A nanobody against a bacterial acetyltransferase

The surface covered by this nanobody lay across several short strands of a bacterial acetyltransferase and the loops joining them. It combined aliphatic side chains with glycines, small polar residues and acidic groups.

The target sequence was: MFDRSIRYHCVKEGELVIGSHTHVGAGTHVCARQSVLIGDNVLIAEHVTIRDQDHIFGPGLVTARSGFATAPIVIGNNVWCGAKVTVTKGVSIGDNAVIGANSVVTKDIPSEVVAAGNPAAVIREITSSNP

The starting nanobody was: QVQLQESGGGLVQAGGSLRLSCAASGSVFSILYMGWYRQAPGKQREFVAISLTTTPFYAGSVKGRFTISRDNAKNTVYLQMNSLEPEDTAVYYCNVRADGQNYWGQGTQVTVSA

Folding the sequences together gives this model.
Amino acid sequence: MFDRSIRYHCVKEGELVIGSHTHVGAGTHVCARQSVLIGDNVLIAEHVTIRDQDHIFGPGLVTARSGFATAPIVIGNNVWCGAKVTVTKGVSIGDNAVIGANSVVTKDIPSEVVAAGNPAAVIREITSSNP
Amino acid sequence: QVQLQESGGGLVQAGGSLRLSCAASGSVFSILYMGWYRQAPGKQREFVAISLTTTPFYAGSVKGRFTISRDNAKNTVYLQMNSLEPEDTAVYYCNVRADGQNYWGQGTQVTVSA
Repeated sequence: MFDRSIRYHCVKEGELVIGSHTHVGAGTHVCARQSVLIGDNVLIAEHVTIRDQDHIFGPGLVTARSGFATAPIVIGNNVWCGAKVTVTKGVSIGDNAVIGANSVVTKDIPSEVVAAGNPAAVIREITSSNP
Repeated sequence: QVQLQESGGGLVQAGGSLRLSCAASGSVFSILYMGWYRQAPGKQREFVAISLTTTPFYAGSVKGRFTISRDNAKNTVYLQMNSLEPEDTAVYYCNVRADGQNYWGQGTQVTVSA
């Protein structure tokens, strides 16, 4: 029961792929209705939410009974996703990116950058001289 | 804006092989990944394989049987499908992620007969 706080929810037709040497922290929820693909050497910190789906909503609809819209999430290699980050449907995060804690990622993040905020935005490029 | 041109589908007997290809044109310098999804009648579109930069991803049901490869000079992705089973019967859609958008091909039918 030590690490049962990590939740993977993959519906019958969904696919969740987690690469080699990837760590997923306590309290993190990964939900795949279509696909969530996470590369190698990724650090996913605690209490992260990764969800490739939204409820469908609109005029005349009851949201709870209207089903889901999905779009694939792809997280590249050697990404560091800080604590309490939310990744929404359809987002791609490039290799070697760093996502600051408490960020809400609603758009693609390029490779080799630090991004943060709600909504997350690129703060700076990661150059070979910094870490 | 990315335009996709798919080829390679068809009818094959169980145990056979097919190779799909998909060429991208237009704003190809911004392509992040290329890959394949499939949809059988009455089912939602499901993941098959994606080639991100240097790392391929495969659905569990195809791992070991399918191989994705990418020719970046031609902006083309290939799916080599070996040991085909009737459960692989579906419309296969090329998928390209570029400029924060997913692009989808028109689909190519793959039919695997027993």

All structures and binding outcomes described here were computed by a predictive model, and none was measured. Residues are numbered sequentially along each chain, without an antibody numbering scheme.

At the outset, the binder's F47, I50 and F57 gathered around target L37, while its three variable loops, CDR1 to CDR3, reached target V74, S92, D95 and D108. Each round made two swaps in the parent, the best design up to that point, and they were kept only if the variant came out ahead.

Round 1 combined Y33P in CDR1 with T53Q in CDR2. The tyrosine had rested against target V74, and the threonine had hydrogen-bonded to target D95. The result was a large predicted loss. The variant could not be placed reliably on the target. Proline may have distorted the loop as well as removing the aromatic ring, but the two effects could not be separated.

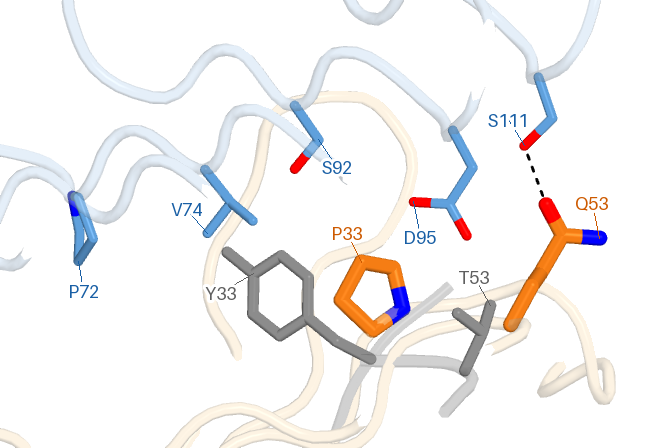
Y33P and T53Q are shown near target V74 and D95, with old side chains in gray, new ones in orange and target residues in blue. Dashes in these pictures mark polar contacts in a single prediction; only those that persist from model to model count as bonds in the text.

Round 2 made L32E in CDR1 and R97W in CDR3. The leucine had touched target S92, while the arginine had formed a salt bridge with target D108 and a hydrogen bond to the backbone of target G90. The pair was computed to be unfavorable, and its binding geometry was uncertain. Removing a positive charge and adding a negative one near an aspartate plausibly contributed.

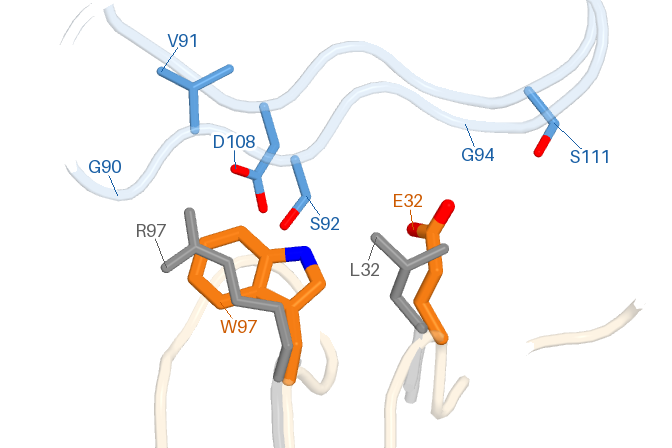
R97W and L32E are overlaid on the parent's pose beside target G90, S92 and D108.

Round 3 brought F57R and A59G into CDR2, where the phenylalanine had covered target L37, I38 and G39 and the alanine had met target E15. The variant came out far behind in the prediction, with no dependable pose. A charged group probably suited the nonpolar patch poorly, although glycine could also have loosened the loop.

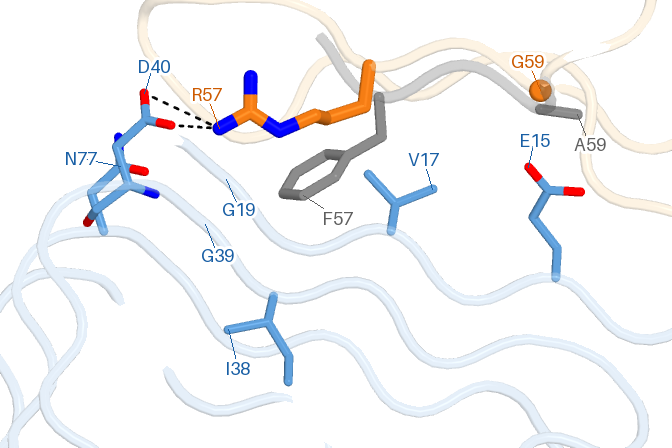
F57R and A59G appear with target E15, I38 and G39.

Round 4 paired Y33W with L52S in CDR2. The tyrosine had lain on target V74, and the leucine had only grazed target V74, G76 and D95. The prediction was essentially unchanged, so the parent stayed. Tryptophan spread over target V74, G76 and S92 and serine bonded to target D95, but the binder's Y37 lost its hydrogen bond to target S35. These changes may have cancelled out.

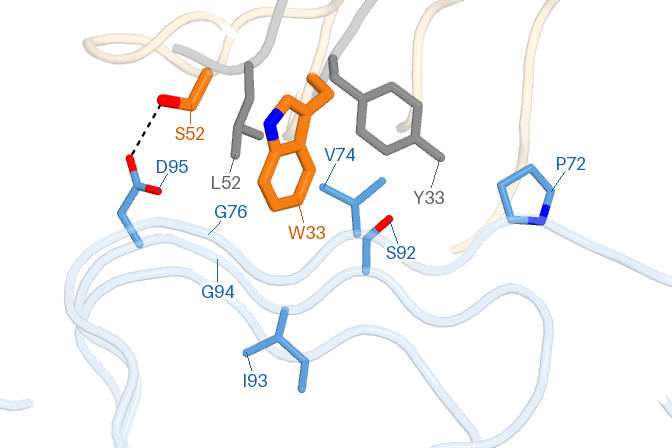
Y33W and L52S are shown among target V74, G76, S92 and D95.

Round 5 introduced F29S in CDR1, where the phenylalanine had no persistent target contact, and T53E, where the threonine had bonded to target D95. A large predicted gain followed, and both swaps were kept. The serine also made no lasting contact. The glutamate hydrogen-bonded to target S111 but sat near the like charge of target D95. Elsewhere, binder I50 reached target V74 and binder Q44 gained a backbone hydrogen bond with target E13. The added contacts may have outweighed the repulsion, though they did not clearly account for so large a gain.

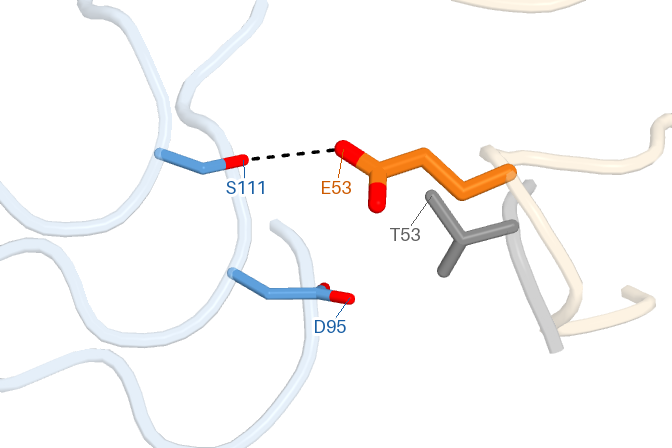
T53E is shown with target D95 and S111.

Round 6 tried S30N, at a CDR1 position without steady target contact, and E53R, replacing the glutamate that had bonded to target S111 beside D95. Together they were expected to hurt. The asparagine stayed unengaged, while arginine kept a bond to target S111 and formed a salt bridge with target D95. These apparently better contacts left the loss unexplained.

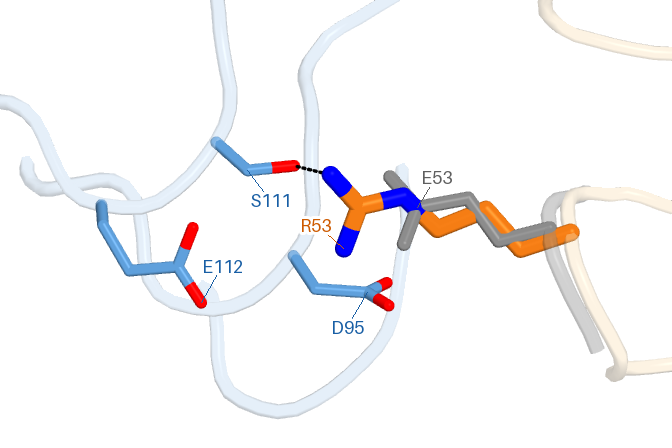
E53R appears beside target D95, S111 and E112.

Round 7 replaced two tyrosines through Y33F and Y58S. The first had leaned on target V74, and the second, in CDR2, had brushed target V17. The swaps were computed to be strongly unfavorable. Both contacts survived, although binder Y37 drew away from target Q34. So small a change explained little, and either tyrosine may have helped hold the binder in shape.

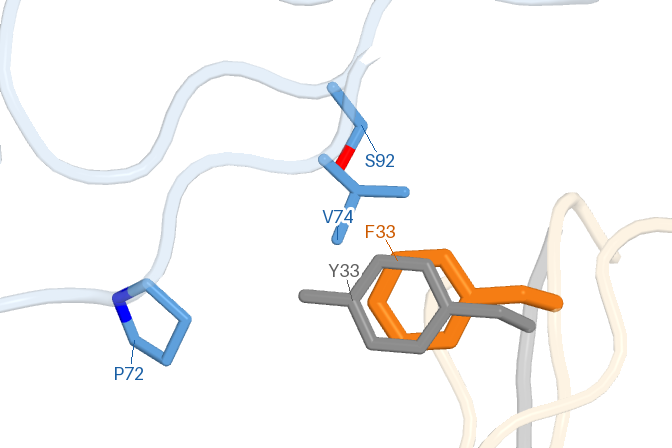
Y33F is shown with target P72, V74 and S92.

In round 8 the swaps were I50V and A59Y, both in CDR2. The isoleucine had spanned target L37 and V74, and the alanine had touched target E15. This variant came out behind in the prediction. Valine reached only target L37. Tyrosine still met target E15, but binder G60 lost its backbone hydrogen bond to that residue. Either the shorter reach at position 50 or the extra bulk at 59 could have been responsible.

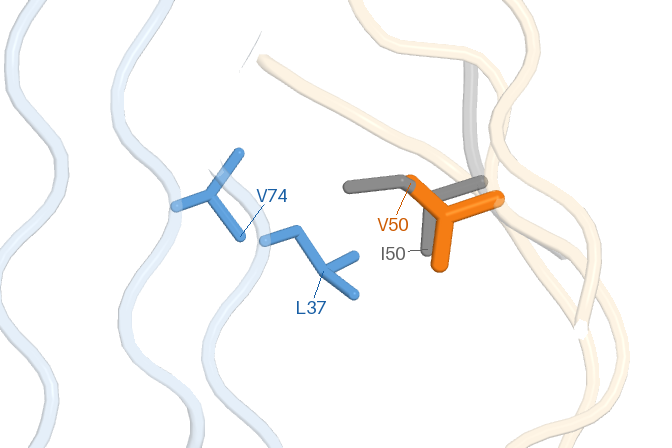
I50V appears with target L37 and V74.

Round 9 joined Y58L to A59V, replacing residues that had skimmed target V17 and rested on target E15, respectively. The outcome was a predicted loss. Both contacts remained and binder L32 settled against target S92, but framework residue Y37 parted from target Q34 and S35, and binder Q44 lost its backbone bond with target E13. The swaps may have shifted how the framework sat.

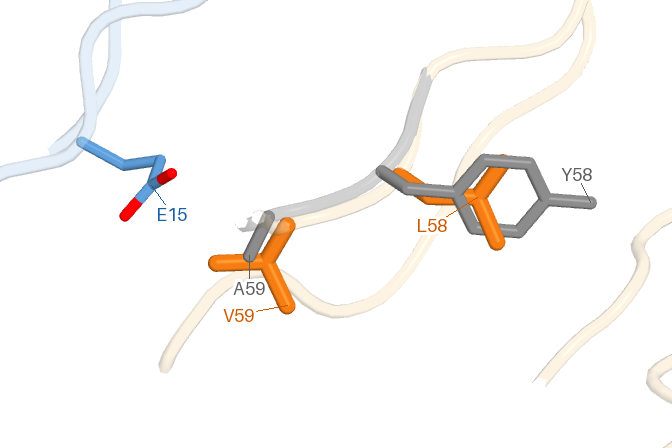
A59V and Y58L are shown near target E15.

Round 10 changed adjacent CDR1 residues with L32S and Y33R. The leucine had made only glancing contact with target S92 and D108, and the tyrosine had covered target V74. The pair was computed to be favorable and passed into the parent. Serine hydrogen-bonded to target S92 and D108. Arginine still lay on target V74 while bonding to target S92 and the backbone of P72 and G90. Some framework contacts were exchanged, but the new polar network offered a likely reason for the gain.

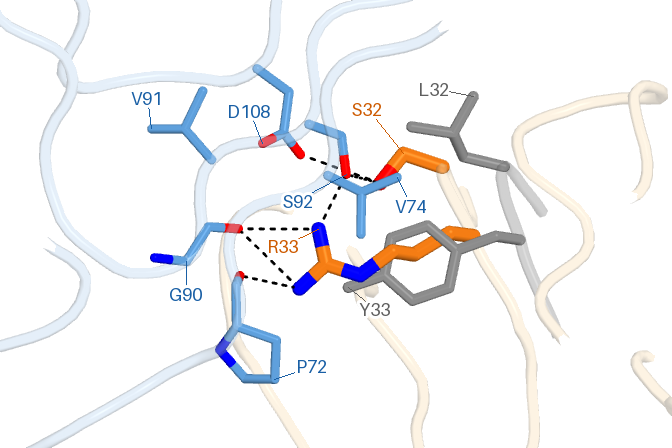
Y33R and L32S appear among target P72, V74, G90, S92 and D108.

Round 11 made S32N together with N95K in CDR3. The serine had bonded to target S92 and D108, while the binder's N95 had scarcely reached target P72. The predicted loss was large. The new asparagine kept only the bond to target S92, and lysine remained marginal. Despite added contacts from binder F57 and G60, its Y37 lost hold of target S35 and P72, suggesting that the larger side chains disturbed the fit.

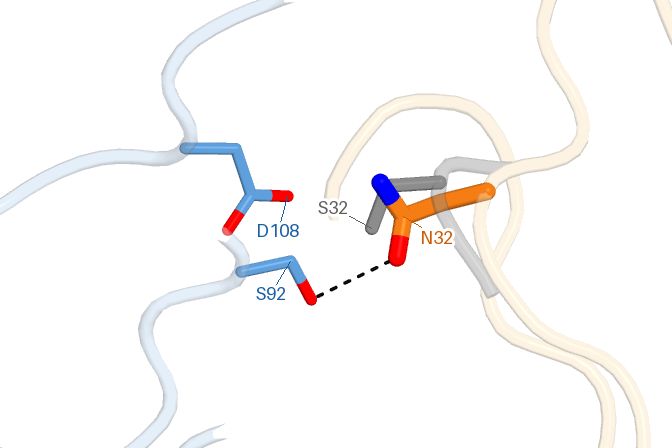
S32N is shown with target S92 and D108.

Round 12 combined R33V and L52K. Both old residues had touched target V74, and the arginine had also bonded to target P72, G90 and S92. The variant fell far behind in the prediction. Valine retained only the V74 contact, and binder S32 lost its bond to target S92. Lysine lay along target V74 and G76 and bonded to the backbone of target I93, which apparently did not make up for the missing CDR1 bonds.

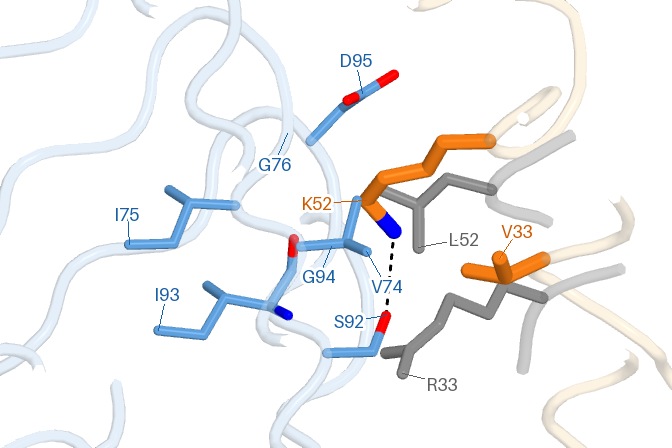
L52K and R33V appear near target V74, G76, S92 and I93.

Round 13 took the same two residues over target V74 and made R33S and L52S. These were expected to hurt considerably. The serines hardly reached the target, and binder S32 again lost its bond to target S92. Since L52S had been tolerated beside tryptophan in round 4, the likely cost was the short residue at 33, or shrinking both at once.

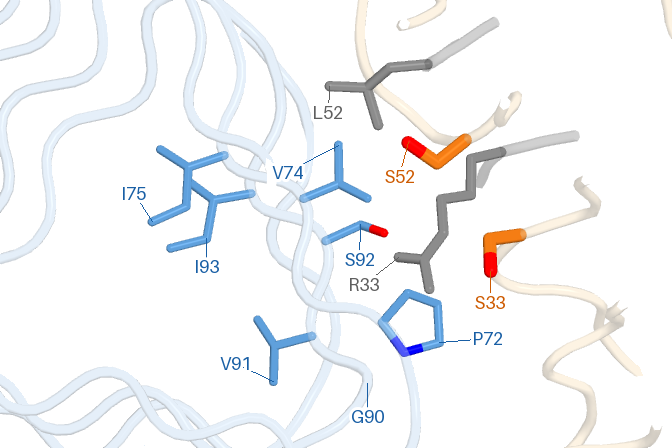
R33S and L52S are shown with target P72, V74 and S92.

Round 14 paired R33L with E53D. The arginine had bonded to target P72, G90 and S92, and the glutamate to target S111. A large predicted loss resulted. Leucine touched only target V74, aspartate found no steady partner, and binder S32 lost its bonds to target S92 and D108. Leucine's side chain cannot hydrogen-bond, and aspartate may have been too short to reach target S111.

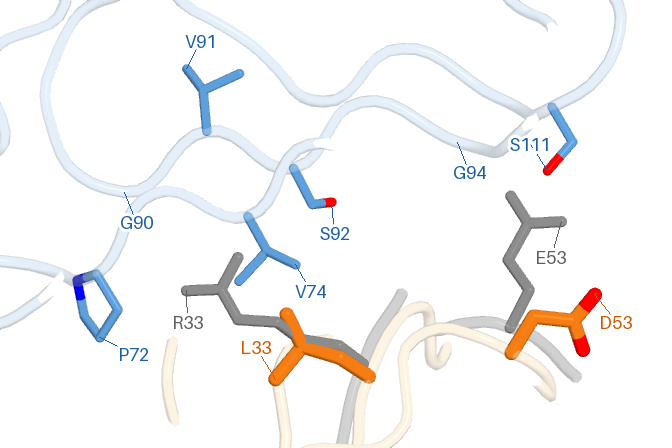
R33L and E53D appear with target V74, S92 and S111.

Round 15 exchanged two arginines through R33K and R97L. The first had crossed target V74 to bond with P72, G90 and S92, and the second had held target G90 and D108. The combination was computed to be highly unfavorable, and no trustworthy pose emerged. Leucine could not have kept the salt bridge, and lysine may have been a poor substitute for arginine's broad array of hydrogen-bond donors.

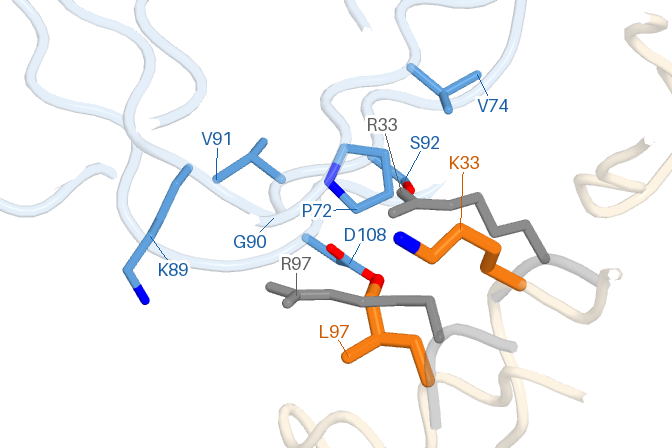
R33K and R97L are shown near target P72, G90, S92 and D108.

Round 16 made R33Y and L52F. Both outgoing residues had rested on target V74, with the arginine also bonding to target P72, G90 and S92. The variant came out ahead in the prediction and became the parent. The restored tyrosine now bonded to the backbone of target P72 and G90 and lay against P72, V74 and S92. Phenylalanine extended across target V74, G76, S92, I93 and G94, where the glycines left room for a flat ring. This broader packing probably outweighed the bonds lost from binder S32 to target D108 and from binder E53 to target S111.

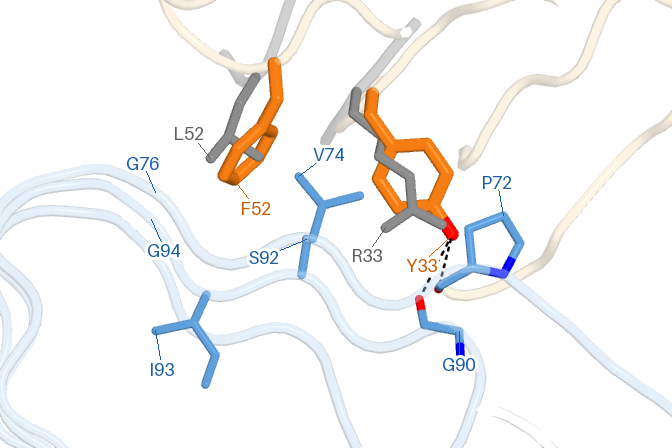
L52F and R33Y appear among target P72, V74, G76, G90 and G94.

Round 17 tested S32N with E53R. The serine had bonded to target S92, and the glutamate had lain against target G94 and D95. The predicted loss was large, and the variant's placement was too uncertain to reveal why. Each swap had appeared in an earlier unfavorable pair, but neither was tested alone.

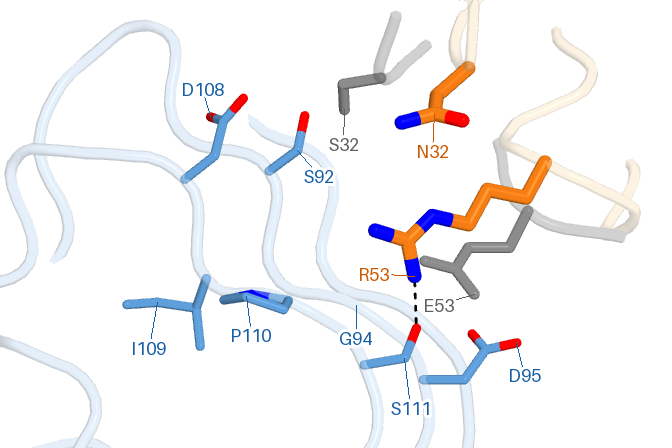
E53R and S32N are shown with target S92, G94, D95 and S111.

Round 18 combined Y33L with N102I in CDR3. The tyrosine had contacted target P72, V74, G90 and S92, whereas the asparagine had lightly brushed target A71, P72 and G90. The swaps were expected to hurt. Isoleucine met target G90 and binder R97 rearranged its contacts, but leucine kept only target V74, and binder S32 lost its bond to target S92. Losing the tyrosine's ring and hydroxyl seemed the likeliest cause.

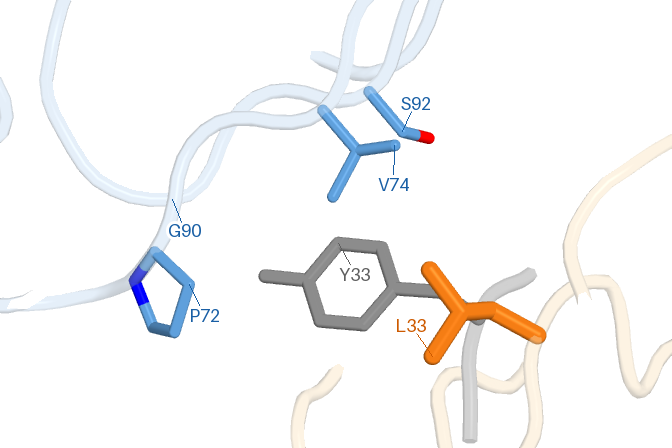
Y33L appears with target P72, V74, G90 and S92.

The best design was the product of round 16, which came out far ahead of the start in the prediction and had a confidently modelled interface. It carried F29S, L32S, L52F and T53E, with position 33 returned to tyrosine.

Its sequence was: QVQLQESGGGLVQAGGSLRLSCAASGSVSSISYMGWYRQAPGKQREFVAISFETTPFYAGSVKGRFTISRDNAKNTVYLQMNSLEPEDTAVYYCNVRADGQNYWGQGTQVTVSA

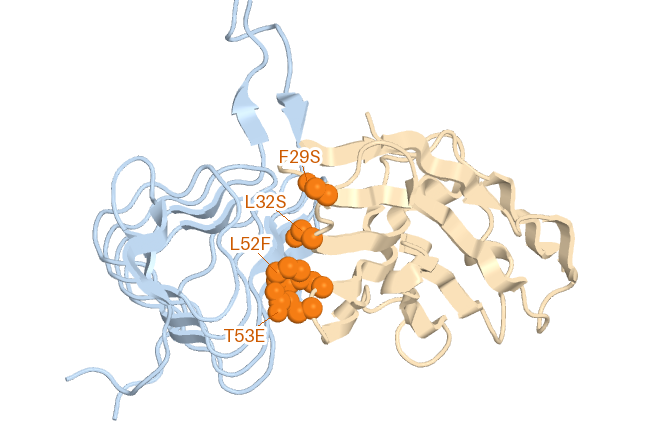
The whole final complex is shown with the target in pale blue, the binder in pale orange and the side chains that differ from the start as orange spheres.

On this target, the predictions favored a large residue at binder position 33 that could both cover target V74 and hydrogen-bond to the backbone of P72 and G90. Tyrosine or arginine served, and the best combination set tyrosine beside a phenylalanine at 52. The favored designs also had a small polar serine at 32, facing target S92, and a glutamate at 53, which arrived with serine at 29. Around these, the binder's hydrophobic F47, I50 and F57 covered target L37, its Y37 bonded to target S35, and its R97 paired with target D108.

Because the swaps came in pairs, each individual preference remained an inference. With that caution, the predictions argued against small or purely aliphatic residues at binder position 33, asparagine at 32, changes across 57 to 59, and removal of R97. They also disfavored both variants with arginine at 53, however inviting a salt bridge to target D95 appeared.